# Fitting a minibinder to a bacterial Fe-S cluster assembly protein

A methionine sits on a helix near the N-terminus of the bacterial SUF system NifU family Fe-S cluster assembly protein, a flexible, oily side chain with aspartates close by. It belongs to a site that runs from this acidic region to a group of lysines and arginines. A 93-residue minibinder faces the site with its second and third helices.

Target sequence: MNDIRELYQDMILDHSRSPRNYGPLDRENHSAQGHNPLCGDDVSIHIYRNSAGVIEEITFEGSGCAISTASASILTGVLKGRLEEDVRLIFSSFRKMVADDGEVPSGEGLGKLAVFSGVRQYPARIKCATLCWHTLIQALDGKMEEVSTE

Starting binder: NLSAAVLSARALRLAEPLKQKLRQVRARVAREGRMSSADRRALLRMFSRFYDAVFEARDAAVREGKPFSADVERAIDEVGRLLAELAEELKRQ

Predicted structure:
């Protein structure tokens, strides 16, 4: 009853109803699509990563549950302007928070992503929260066209 | 478009009342055993305004080719710590 989860749910609903960084990205040089076959969530991540390794622009599109939409909306806001290597560290911390790895991080260093801390209690929701992250890593690891993007 | 410096200052100004509110709500939870609906709604509004300002400041820093404000990063960290303390206080109840 006195759980912080109600506050976190309200914050998740804000992002699901009013997603930030939603839409295509004309300048993209990395992209990927992810699909959760269990719930039917779809997400596309669009990235412009500059020559210094900075994620200058990042957007998402998709259809899915409130948690998948909110996760992508918050992820894009947190990651803009960061180096790719920092992205992987943040994902590692986020994954530990939402997955049952035995530790529950304080949420320090995750910024607004901490609102997903309660998701670990609902195993089906873990996949919703992490779909956009796996899609992001796929986008960063893949190439659309190495010499003609940009 | 407002500059990264102006937007960072706005994020910092929004951080201070949010940090104060988090401390006040935690003290009320310690005394009364729960978080009221009014406190929850106020925190929601204040978090939304703060994080939207943070995102705008980050966007502006990228546009200007400047590093994101270290002061705003510290504010984000402090807000996160205070939120974790509130969450822990609620668990003790």
């Amino acid at each position: 009853m006195n759980d912080i989860r109600e506050l976190y749910q309200d914050m998740i609903l804000d992002h699901s109803r009013s997603p930030r960084n939603y839409g295509p990205l004309d300048r993209e040089n990395h992209s990927a699509q992810g699909h959760n076959p269990l719930c039917g969530d779809d997400v596309s991540i669009h990235i412009y990563r500059n020559s210094a390794g900075v994620i200058e622009e990042i957007t998402f599109e998709g259809s899915g549950c409130a948690i998948s939409t909110a996760s992508a909306s918050i992820l894009t806001g947190v990651l803009k302007g960061r180096l790719e290597e920092d992205v992987r560290l943040i994902f590692s911390s986020f994954r530990k928070m939402v997955a049952d790895d035995g530790e529950v991080p304080s949420g320090e260093g995750l910024g607004k992503l901490a609102v997903f801390s309660g998701v670990r209690q609902y195993p089906a929701r873990i996949k919703c929260a992490t779909l956009c992250w796996h899609t992001l890593i796929q986008a960063l690891d893949g190439k659309m066209e190495e010499v003609s993007t940009e | 478009n407002l500059s990264a410096a102006v937007l960072s200052a706005r994020a910092l100004r929004l951080a201070e009342p949010l940090k104060q509110k988090l401390r006040q709500v935690r003290a009320r939870v310690a005394r009364e055993g729960r978080m009221s609906s009014a406190d929850r709604r106020a925190l929601l509004r204040m978090f939304s305004r703060f994080y939207d300002a943070v995102f705008e400041a980050r966007d502006a820093a990228v546009r200007e080719g400047k590093p994101f404000s270290a002061d705003v990063e510290r504010a984000i960290d402090e807000v996160g710590r205070l939120l974790a303390e509130l969450a822990e206080e609620l668990k003790r109840q």

All structures and binding outcomes here are computed, not measured. Each trial is compared with the reference, the best design up to that point.

## 1. R40Y

The replacement R40Y, in binder helix 2, ranks far worse than the start. Arg40 lies against target Leu7 and forms salt bridges with target Glu6 and Asp10. Tyrosine trades the charge for a rigid ring that may fit poorly, though the variant cannot be placed reliably enough to tell.

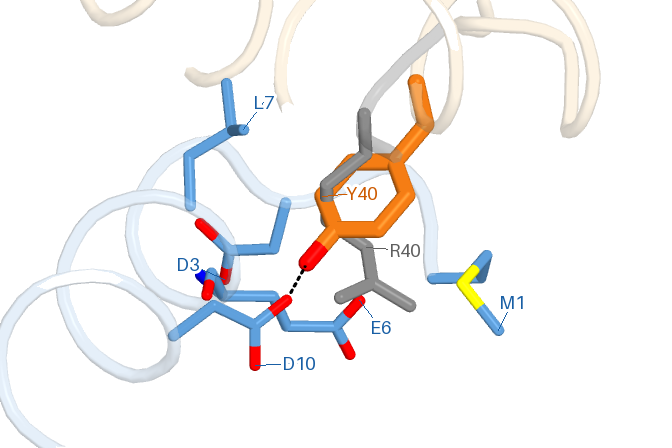
R40Y near target Glu6, Leu7 and Asp10, with the old side chain gray, the new one orange and target residues blue. Here and below, any dashes link polar atoms that lie close in one sampled model; the text follows the consensus of the predictions, so the two can differ.

## 2. R40D

R40D is predicted to diminish binding sharply, so the start remains the reference. The modelled complex is uncertain, but an acid facing target Glu6 and Asp10 would plausibly turn attraction into repulsion.

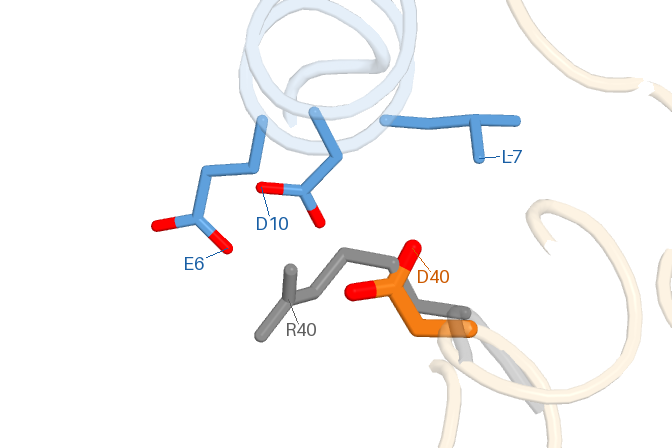
R40D laid onto the earlier design's pose, beside target Glu6, Leu7 and Asp10.

## 3. S48L and F55D

With S48L and F55D in helix 2, predicted affinity is much higher, and both are carried forward. Binder Ser48 only grazes the target, whereas Leu48 rests against target Asp14. Binder Phe55 lies on target Gly77, while Asp55 forms a salt bridge with target Lys112. Binder Leu44 and Phe47 also gain contact with target Leu7. Fuller packing and the new charge pair may both contribute, but their shares cannot be separated.

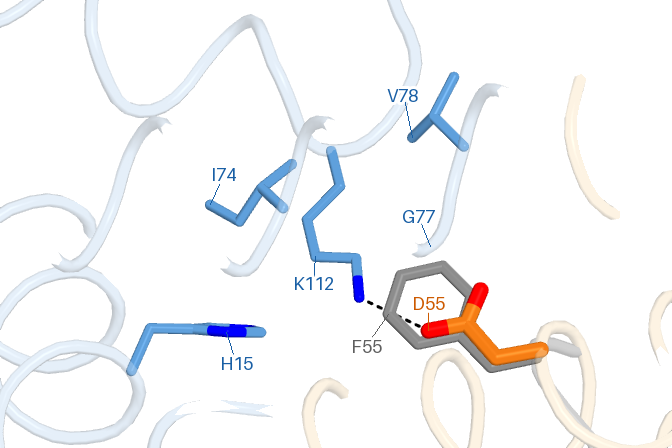
F55D with target Gly77, Val78 and Lys112.

## 4. G33Y and A87F

Together, G33Y and A87F rank far worse. In the reference, binder Gly33 sits in a loop at the edge of target Asn2, and Ala87 in helix 3 meets target Ile4. Either ring might crowd a place suited to a small residue, but the variant has no dependable modelled position to show this.

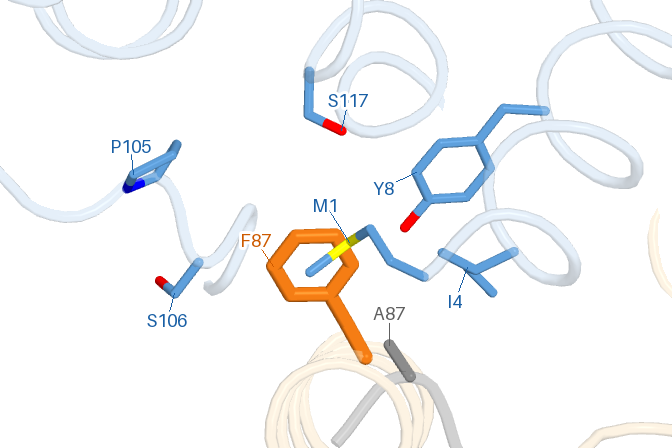
A87F with target Met1, Ile4 and Tyr8.

## 5. R40F

R40F is expected to hurt considerably. Phenylalanine touches target Asn2, Glu6 and Leu7 but cannot keep arginine's salt bridges. Binder Leu43 also loses target Leu7, and binder Leu44 loses target Met11, suggesting that the ring disturbs neighbouring packing.

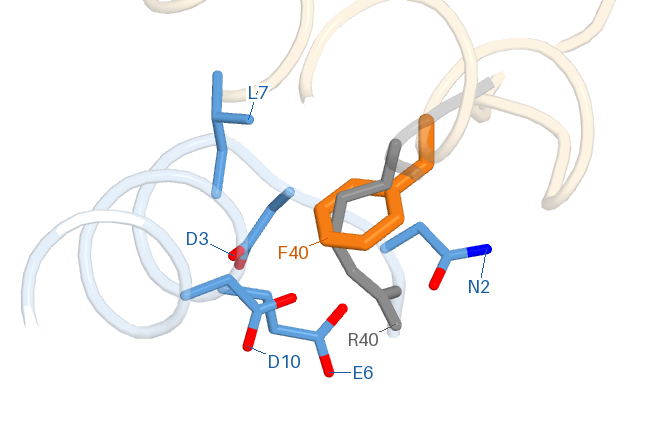
R40F among target Asn2, Glu6, Leu7 and Asp10.

## 6. R58L

Predicted affinity is far lower with R58L, in helix 2. Arg58 leans on target Lys80 and sits near the like charge of target Arg82, so a neutral residue might seem a relief. The leucine variant finds no trustworthy placement, however, and the contacts leave the loss unexplained.

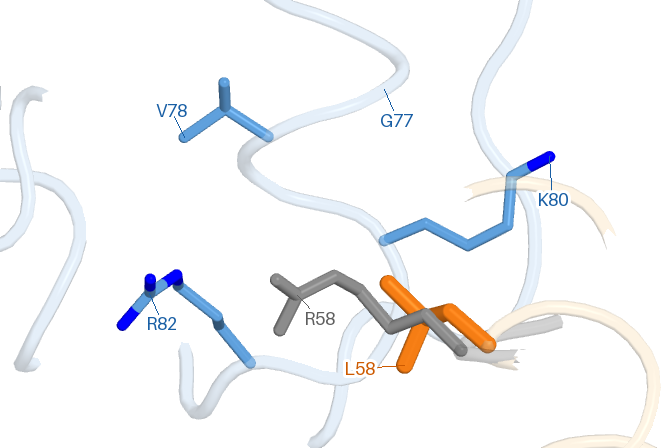
R58L beside target Lys80 and Arg82.

## 7. L90E

L90E, in helix 3, ranks better and joins the reference. Like leucine, glutamate touches target Asn2, Asp3 and Ile4, but it adds hydrogen bonds to the backbone of Asp3 and Ile4. Backbone NH groups at the start of a helix are good partners for a carboxylate, which may outweigh repulsion from Asp3's side chain. Meanwhile, binder Arg40 swaps its salt bridge with target Asp10 for one with Asp3.

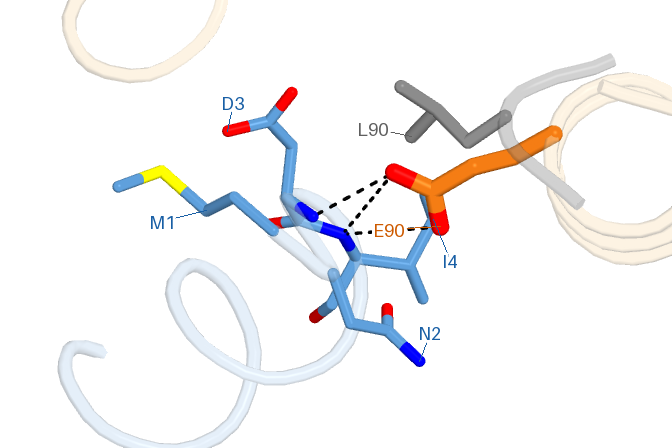
L90E with target Asn2, Asp3 and Ile4.

## 8. L44R

The helix 2 replacement L44R is predicted to diminish binding. Leu44 spans target Leu7, Asp10 and Met11. Arginine forms a salt bridge with Asp10 but leaves the hydrophobic residues behind, apparently a poor exchange.

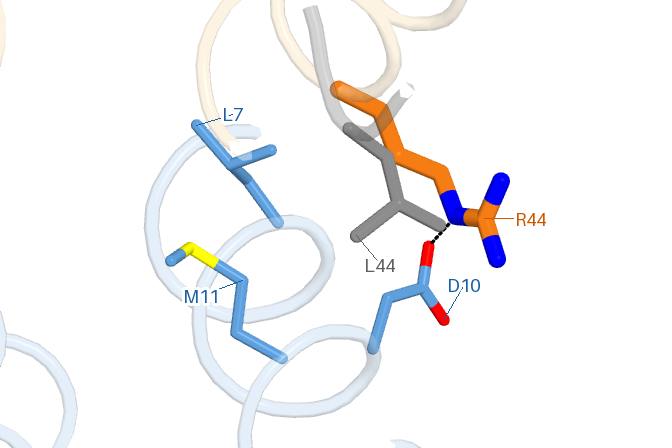
L44R facing target Leu7, Asp10 and Met11.

## 9. L86I and E90L

Combining L86I and E90L in helix 3 ranks worse. Ile86 only skims target Ile4, which Leu86 meets more fully, and Leu90 cannot make glutamate's hydrogen bonds to the target backbone. The result agrees with trial 7, although isoleucine's different branching may add to the cost.

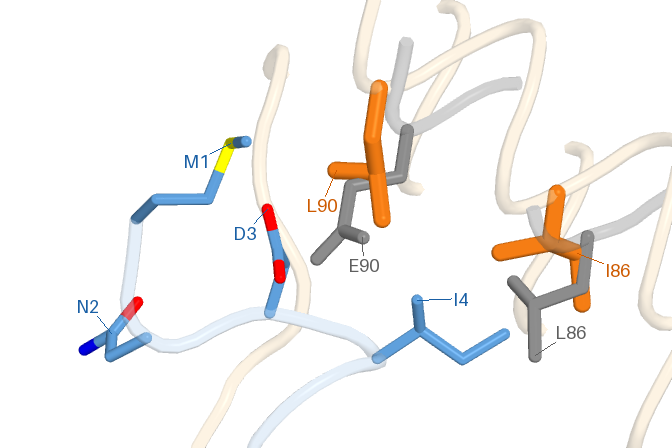
E90L and L86I near target Asp3 and Ile4.

## 10. Y51D

Y51D, in helix 2, is expected to hurt badly. Tyr51 reaches across target Met11, Gly111 and Lys112, while aspartate touches only Lys112 and forms no salt bridge with it. A short acid seems unable to stand in for the broad ring.

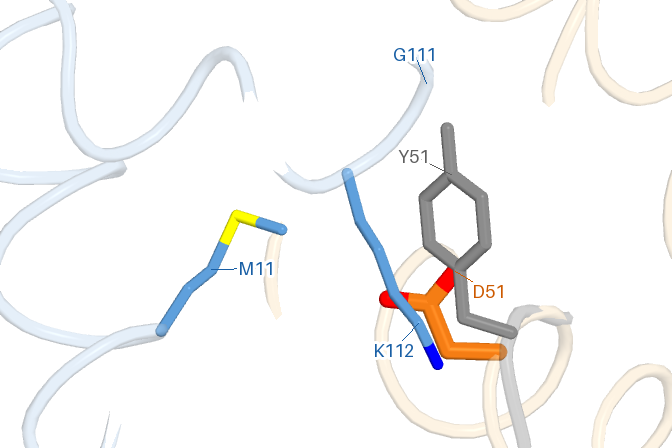
Y51D with target Met11, Gly111 and Lys112.

## 11. M35N and F47A

Predicted affinity is about unchanged with M35N and F47A, and neither is kept. In the binder's loop, Met35 touches target Asp3 and Ile4, whereas Asn35 finds no lasting partner. In helix 2, Ala47 retains target Met11 but loses Phe47's contact with target Leu7. Binder Leu48 now reaches Met11, which may offset the losses.

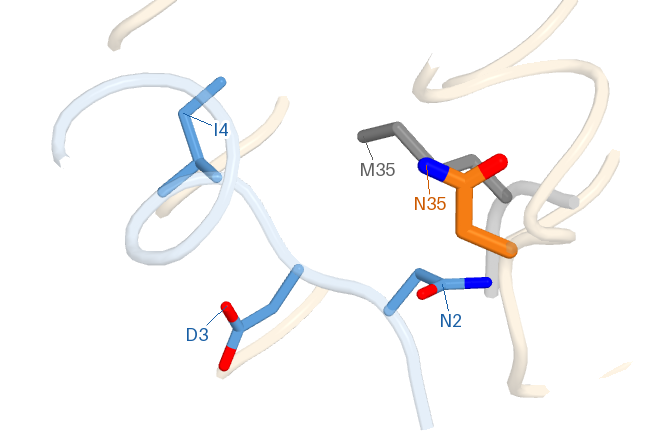
M35N near target Asn2, Asp3 and Ile4.

## 12. M35P and R40L

The pair M35P and R40L ranks about level, so the reference stands. Binder Pro35 meets target Asn2 and Asp3 in place of Asp3 and Ile4. Binder Leu40 lies against target Asn2, Asp3 and Glu6 without salt bridges. Arginine's charge thus looks dispensable in this setting. Leucine may fit where rings do not, or the binder's Pro35 or Glu90 may compensate.

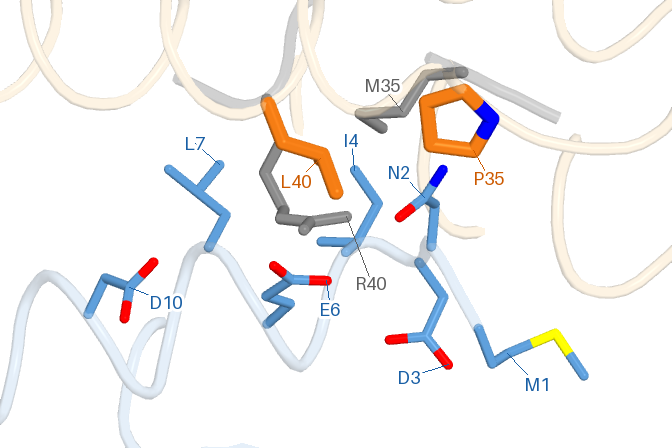
R40L and M35P with target Asn2, Asp3 and Glu6.

## 13. V62R

V62R, in helix 2, is predicted to diminish binding greatly. Val62 nestles against target Glu56 and Lys80, while arginine keeps only Glu56. Binder Arg58 and Asp59 also lose their packing against Lys80, so the long, positive side chain probably unsettles the fit around that lysine.

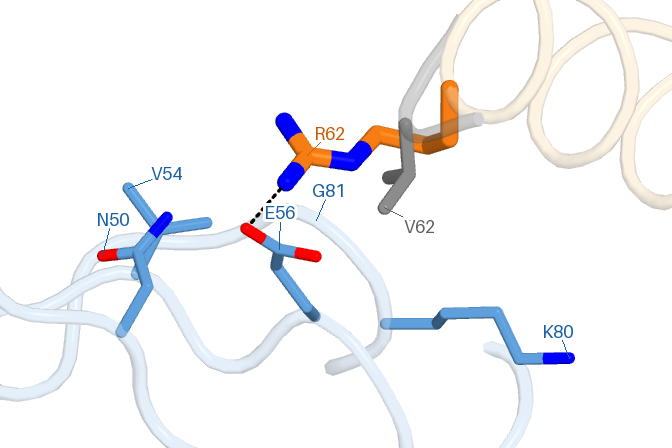
V62R beside target Glu56 and Lys80.

## 14. Y51F

With Y51F, predicted affinity is lower. Phenylalanine keeps target Lys112 but loses tyrosine's contacts with target Met11 and Gly111. The penalty is smaller than for aspartate, suggesting that the ring does part of the work and the hydroxyl helps extend or position it.

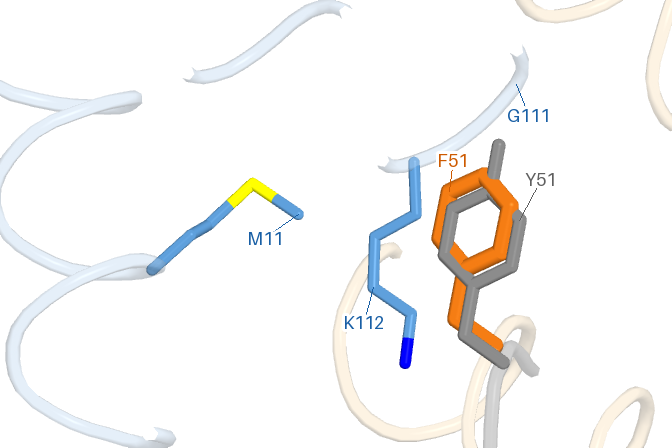
Y51F alongside target Met11, Gly111 and Lys112.

## 15. F47L

F47L is predicted to boost binding and is carried forward. Leucine touches target Leu7 and Met11, just as phenylalanine does. Binder Leu48 gains Met11, while binder Leu83 loses target Tyr8. Both shifts also appear with alanine in trial 11, so leucine may be small enough to let the helix settle yet long enough to hold Leu7.

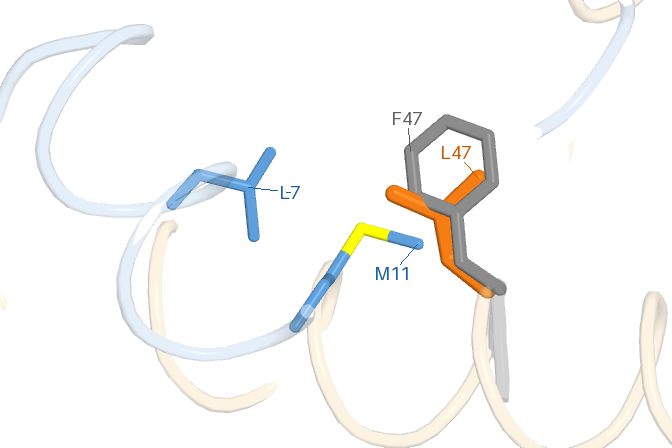
F47L with target Leu7 and Met11.

## What this target wants from a binder

The best design of the series carries F47L, S48L, F55D and L90E. It ranks far better than the start, and its interface is modelled with confidence.

Final binder: NLSAAVLSARALRLAEPLKQKLRQVRARVAREGRMSSADRRALLRMLLRFYDAVDEARDAAVREGKPFSADVERAIDEVGRLLAELAEEEKRQ

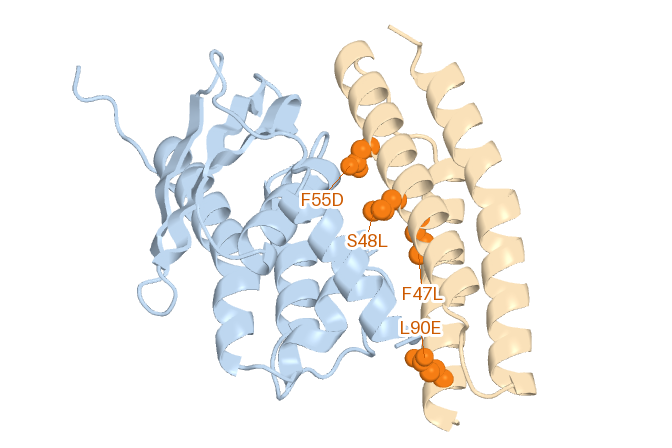
The final complex, with the target pale blue, the binder pale orange and side chains that differ from the start as orange spheres.

The predictions favor a hydrophobic centre, with leucines at binder positions 44, 47 and 48 covering target Leu7 and Met11. At binder position 51, tyrosine links target Met11 to Lys112 and outranks both phenylalanine and aspartate.

On the basic side, binder Asp52, Asp55 and Asp59 pair with target Arg20, Lys112 and Lys80 respectively, though none is tested alone. Binder Arg58 and Val62 are best kept against Lys80. At the target's N-terminus, the favored arrangement has binder Leu86 and Ala87 on Ile4, with Glu90 hydrogen bonding to the backbone.

Binder position 40 accepts arginine, or leucine alongside Pro35, but the predictions argue against an aromatic ring or an acid there. They also disfavor paired rings at 33 and 87, and arginine at 44 or 62, where a nearby target acid does not appear to make up for lost packing.